# Side-chain swaps in a minibinder against acylphosphatase

The target is acylphosphatase from Hyphomicrobiales.

Target sequence: MSVDLFAFHVRITGKVQGVSYRAWTRDEAVQLGLTGWVRNEGDGSVSALIVGTSKSTSAMLERLWDGPSGSKVRAVDPQAIILDRALDGFVIADTV

Starting binder: SPSLEEAEYYFERVRGYAEGLTPEQIKEVKELIALNVAGEPLDKVLERLKASPTYHEAMINVVVRAWQAIKRAR

Predicted starting complex, target first:
């Protein structure tokens, strides 16, 4: 039985800080059953790790373009990574 | 076919992510992109990719980037 787990490190640029983008992202990820995290970066971008099924991760990659009212997403840049286990929950991480 | 011709166009747009793939892997990626062009959703294309005997995780990046290019053009 092959592993059904997909993992993407995603960089989101645009007007994405100070507009509740992280909270919106967490809510969408929880709805989709994803695990991982989302955080602000010091350069004004948002980074996320999303982990789940092909269906859930694909849906999330689409939704990240929407964002909450007040946001304006310029780019969603995913990078597939190898991850051999799901993480615990989906959290907002505080970093630079 | 029209889907494969369009897939070649999108592959060219994202060929930088295909660095290091073998000719067999590039052929598989183009066929998967053609499925996206023809309307198959990304999650199904990714499942086909993981089941492929030529699978390597780097191929995911090429397929996903081409899918983004297709969506933004439409």

All structures and binding changes here were predicted by computation, not observed in experiments.

## Trial 1: p.Glu57Asp + p.Ile60His

Consider p.Glu57Asp + p.Ile60His: relative to the starting template, predicted affinity fell sharply. No reliable complex emerged. In the binder's helix 4, Glu57 had touched target Ile82, while Ile60 lay against Phe6, Phe8 and Ala80. Polar histidine may suit that greasy patch poorly, though neither swap was isolated.

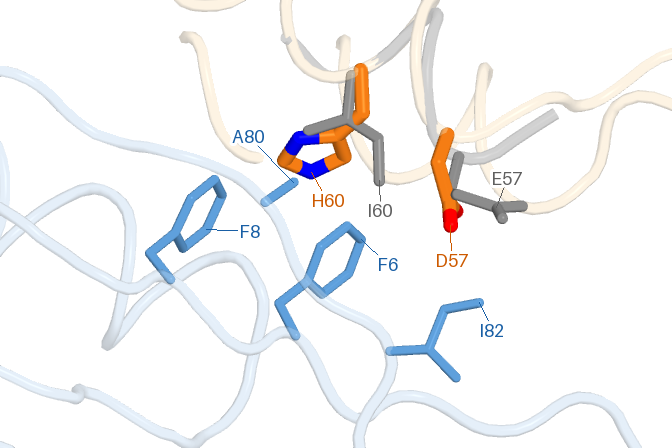
p.Glu57Asp + p.Ile60His laid onto the earlier pose, with old side chains gray, new ones orange, and target Phe6, Phe8, Ala80 and Ile82 blue. The close-ups each come from a single predicted structure, whose polar contacts are dashed; some don't hold up in repeat predictions, and the text doesn't count them.

## Trial 2: p.Asp43Gln + p.Arg65Gly

With p.Asp43Gln + p.Arg65Gly, predicted affinity stayed put, as did the template. In helix 3, Gln43 kept contact with target Lys55 but lost the backbone hydrogen bond to Ser54. In helix 4, Gly65 gave up arginine's links to target Asp77 and Pro78. New contacts, including a salt bridge from binder Lys50 to target Asp4, may have compensated.

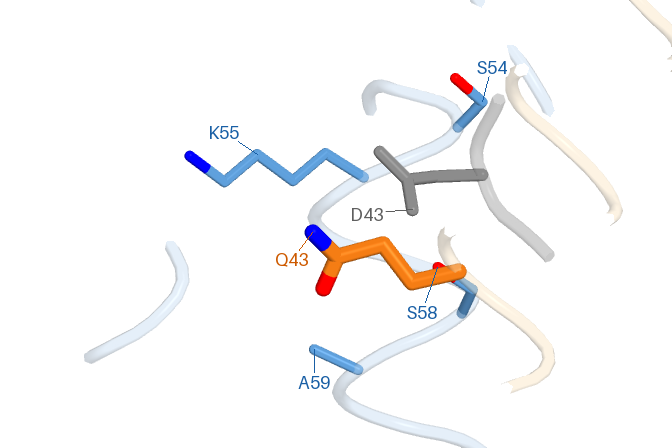
p.Asp43Gln with target Ser54, Lys55 and Ser58.

## Trial 3: p.Glu47Tyr + p.Asn61Arg

For p.Glu47Tyr + p.Asn61Arg, predicted binding was far lower. Binder Glu47 had hydrogen-bonded to target Ser54, and binder Asn61 to the backbone of Ala80. Larger side chains might disrupt these bonds, but without a dependable pose the cause remained open.

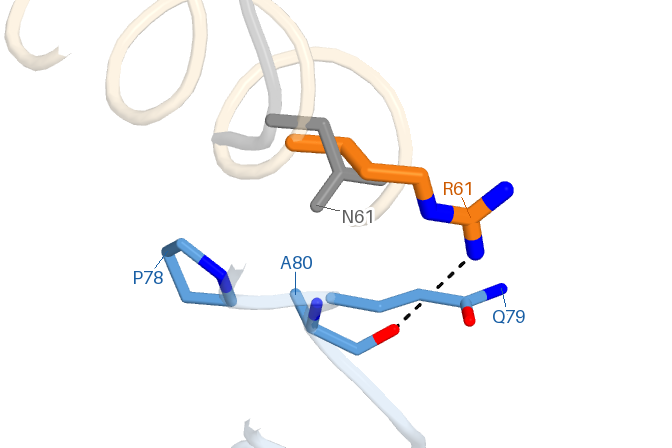
p.Asn61Arg with target Pro78, Gln79 and Ala80.

## Trial 4: p.Val64Ala + p.Arg65Glu

Predicted binding after p.Val64Ala + p.Arg65Glu was greatly reduced. The binder could not be placed with confidence. Its Val64 had rested against target Phe8 and Pro78, and Arg65 had paired with Asp77. Alanine offers less hydrophobic surface and glutamate could repel Asp77, so either might have contributed.

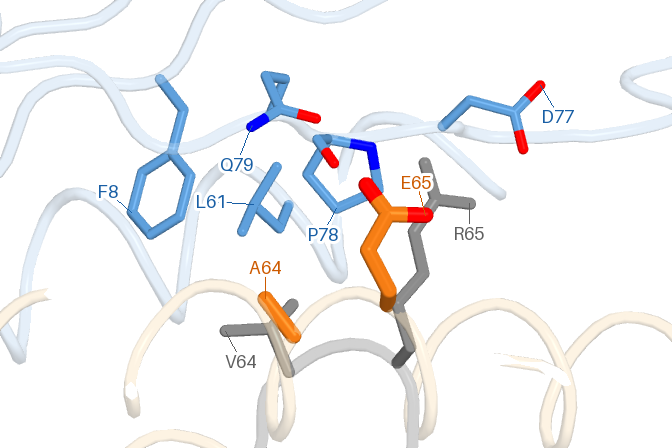
p.Val64Ala + p.Arg65Glu with target Phe8, Asp77 and Pro78.

## Trial 5: p.Leu46Phe

Consider p.Leu46Phe, which lowered predicted affinity. Leucine, in helix 3, had touched only target Phe6, whereas the ring also reached Phe8, Ser54 and Ser58. However, binder Val64 lost contact with Phe8, suggesting that the added bulk disturbed neighboring packing.

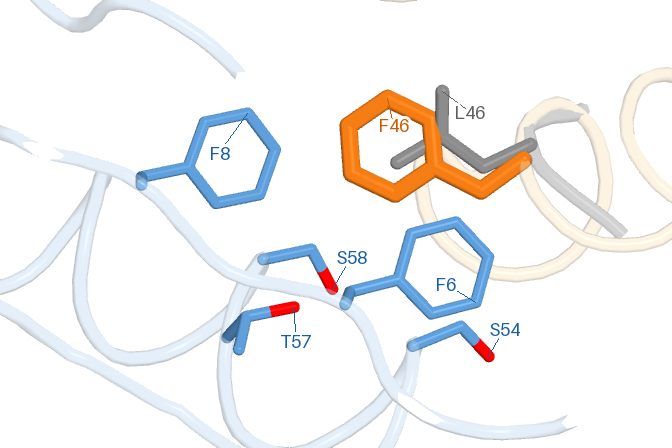
p.Leu46Phe with target Phe6, Phe8, Ser54 and Ser58.

## Trial 6: p.Trp67Tyr

With p.Trp67Tyr, affinity was expected to decrease. The tryptophan in helix 4 had covered Leu61 and Glu62 on a target helix. Tyrosine added a hydrogen bond to Glu62 but no longer reached Leu61, probably a poor trade for the larger ring's hydrophobic contact.

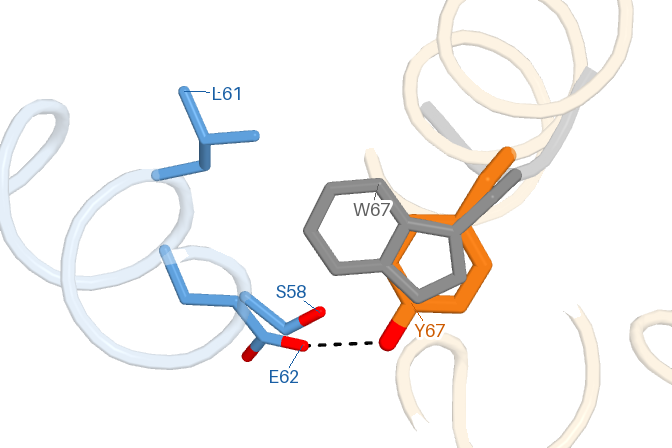
p.Trp67Tyr with target Ser58, Leu61 and Glu62.

## Trial 7: p.Lys50Arg

For p.Lys50Arg, predicted binding was higher, and this became the template. Like lysine, the arginine in helix 3 hydrogen-bonded to the backbone of target Val3 and Leu5 and leaned on Phe6. The unchanged contacts did not explain the gain, though a flat guanidinium group might fit better beside an aromatic ring.

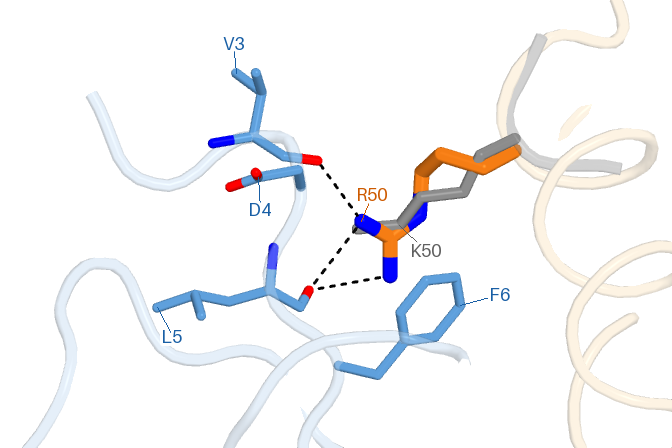
p.Lys50Arg with target Val3, Leu5 and Phe6.

## Trial 8: p.Leu46Phe + p.Arg50Trp

Predicted binding after p.Leu46Phe + p.Arg50Trp was much weaker. Binder Phe46 again spread toward target Phe8, while Trp50 kept Phe6 but lost arginine's backbone hydrogen bonds. Binder Asp43 also lost its bond to target Ser54. Phe46 had already been unfavorable alone, and another large ring nearby may have added crowding.

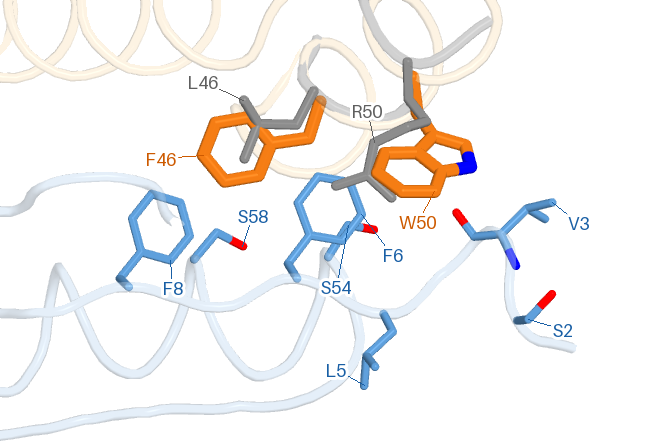
p.Leu46Phe + p.Arg50Trp with target Val3, Leu5, Phe6 and Phe8.

## Trial 9: p.Leu42Ile + p.Arg50Tyr

Consider p.Leu42Ile + p.Arg50Tyr: predicted affinity rose, and both swaps entered the template. In helix 3, Ile42 only grazed target Ser58, which leucine had contacted and binder Trp67 now reached. Tyr50 lay against target Asp4 and Phe6 without arginine's backbone hydrogen bonds, so those were apparently dispensable. Neither swap could be credited alone.

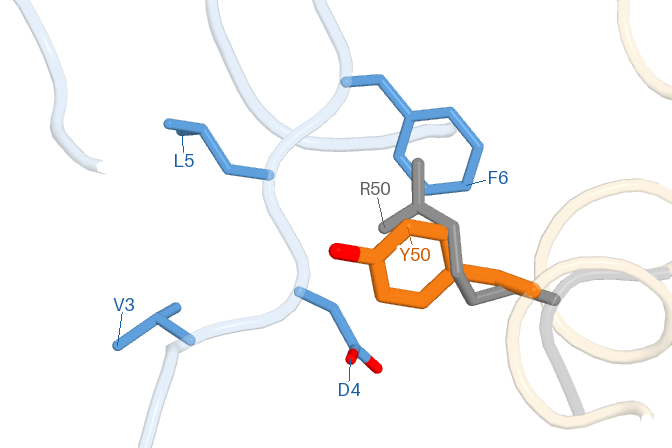
p.Arg50Tyr with target Asp4 and Phe6.

## Trial 10: p.Leu46Ile

With p.Leu46Ile, predicted affinity dropped steeply. Isoleucine still touched target Phe6, but binder Glu47 lost its hydrogen bond to Ser54 and Tyr50 lost contact with Asp4. Branching closer to the backbone may have shifted how helix 3 sat on the target.

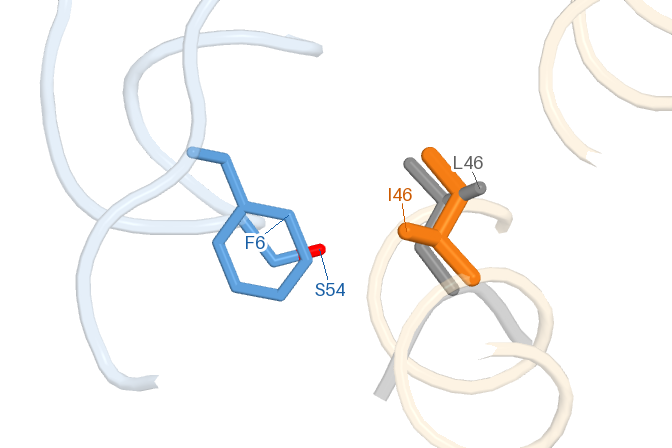
p.Leu46Ile with target Phe6 and Ser54.

## Trial 11: p.Glu57Ile

For p.Glu57Ile, modelled binding was higher, and the swap was carried forward. Glutamate had met only target Ile82, while isoleucine nestled against Ala80, Ile81 and Ile82, where a strand runs into a loop. An aliphatic side chain probably suited this nonpolar stretch better than a charge, even though binder Ile60 lost contact with target Phe6.

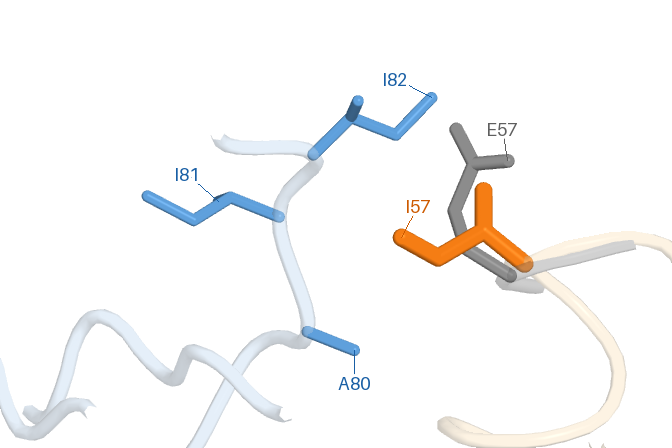
p.Glu57Ile with target Ala80, Ile81 and Ile82.

## Trial 12: p.Glu47Gln

Predicted binding after p.Glu47Gln was essentially unchanged, so the template kept glutamate. The binder's new amide preserved the hydrogen bond to target Ser54, suggesting that the negative charge mattered little.

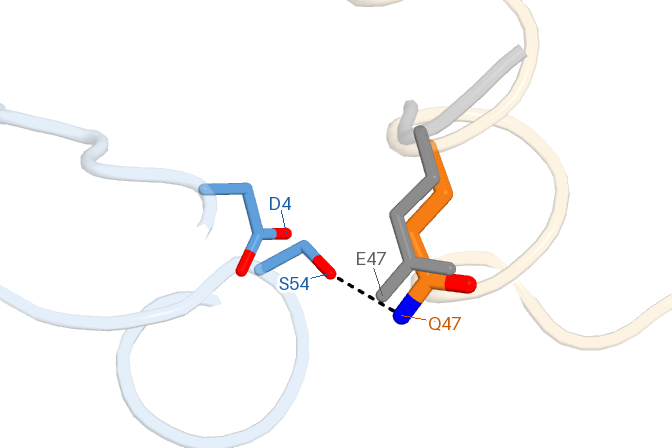
p.Glu47Gln with target Asp4 and Ser54.

## Trial 13: p.Ile57Phe

Consider p.Ile57Phe, for which predicted affinity was lowered. The binder's ring retained target Ile82 but lost Ala80 and Ile81. Hydrophobicity alone seemed insufficient, with compact, branched isoleucine following this surface more closely.

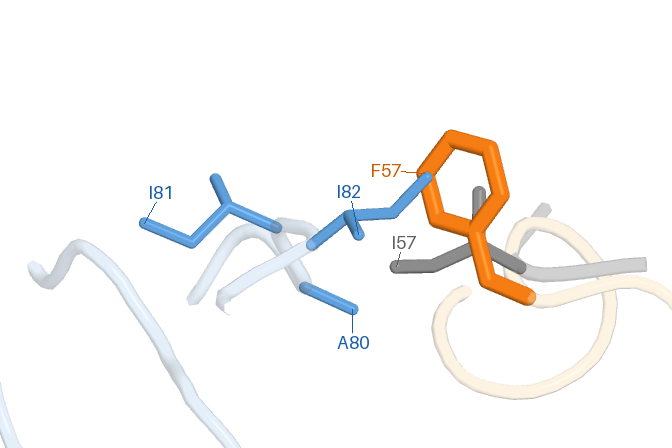
p.Ile57Phe with target Ala80, Ile81 and Ile82.

## Trial 14: p.Leu46Gly + p.Glu47Val

With p.Leu46Gly + p.Glu47Val, affinity was predicted to decrease. Binder Gly46 scarcely reached target Phe6, and Val47 could not make glutamate's hydrogen bond to Ser54. Either loss could have mattered, as could glycine's tendency to destabilize helices.

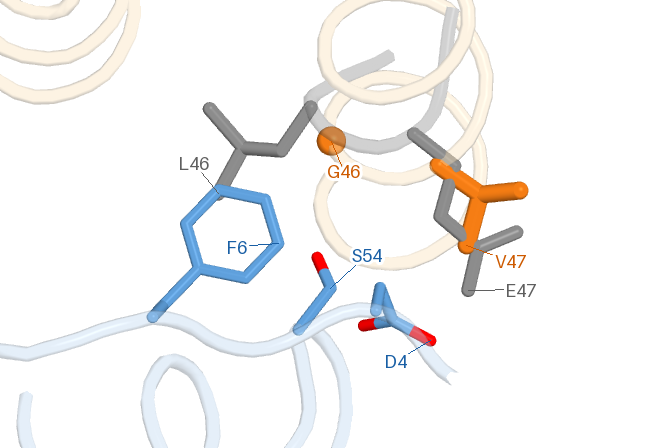
p.Leu46Gly + p.Glu47Val with target Asp4, Phe6 and Ser54.

## Trial 15: p.Asp43Leu

For p.Asp43Leu, predicted binding was far lower. Binder Leu43 kept target Lys55 but lost Ser54, including the backbone hydrogen bond. Further along helix 3, Leu46 lost target Phe6, Glu47 its bond to Ser54, and Tyr50 its contact with Asp4. Gln43 had been tolerated in a paired swap despite also losing Ser54, so a greasy side chain at this polar spot was the likelier problem.

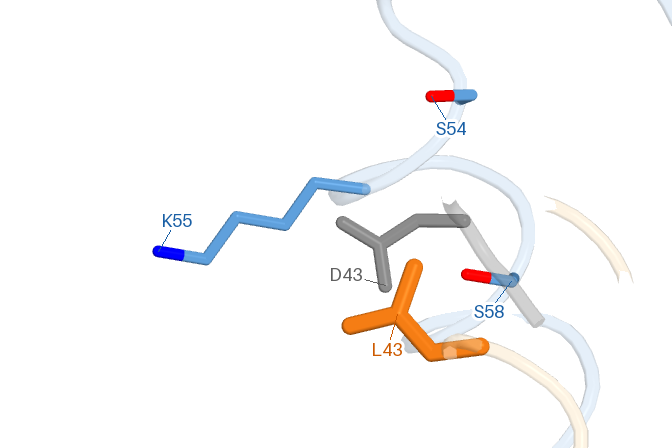
p.Asp43Leu with target Ser54, Lys55 and Ser58.

## Trial 16: p.Arg65Thr

Predicted binding after p.Arg65Thr was reduced. Binder Thr65 made no lasting target contact, giving up the salt bridge to Asp77 and both the packing and the backbone hydrogen bond with Pro78. These probably helped, although Gly65 had shed them without net cost alongside p.Asp43Gln in an earlier template.

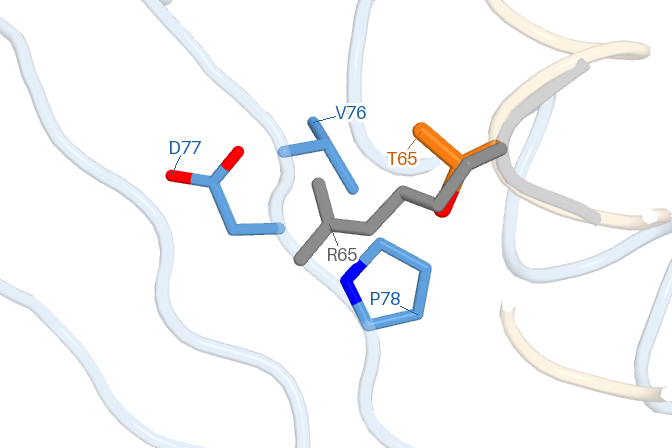
p.Arg65Thr with target Val76, Asp77 and Pro78.

## What this target wants from a binder

The best design came from trial 11 and carried p.Leu42Ile + p.Lys50Tyr + p.Glu57Ile relative to the start. It was predicted to bind far better, with a confidently modelled interface.

Final binder: SPSLEEAEYYFERVRGYAEGLTPEQIKEVKELIALNVAGEPIDKVLERLYASPTYHIAMINVVVRAWQAIKRAR

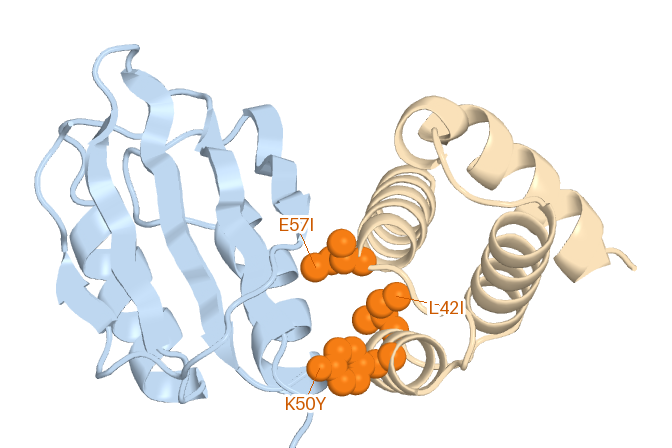
The final complex, with the target pale blue, the binder pale orange and the changed side chains as orange spheres.

The predictions favored closely fitted hydrophobic side chains over the target's nonpolar surface: binder Leu46 on Phe6, Ile57 along Ala80 to Ile82, and Trp67 over Leu61. Binder Ile60 and Val64 covered target Phe8, though they were changed only in pairs. At binder position 50, beside target Phe6, arginine outdid lysine, and tyrosine together with Ile42 did better still.

Around this core, the predictions favored a polar binder residue at 43 and glutamate or glutamine at 47, both near target Ser54, and arginine at 65 facing Asp77. Binder Asn61 and Gln68 also hydrogen-bonded to the target's strand backbone and Lys71 paired with Glu62, but none was tested alone.

The predictions argued against phenylalanine at binder positions 46 or 57, isoleucine at 46, leucine at 43, threonine at 65 and tyrosine at 67. Shape appeared to matter more than added bulk, and a new contact could come at the expense of existing ones.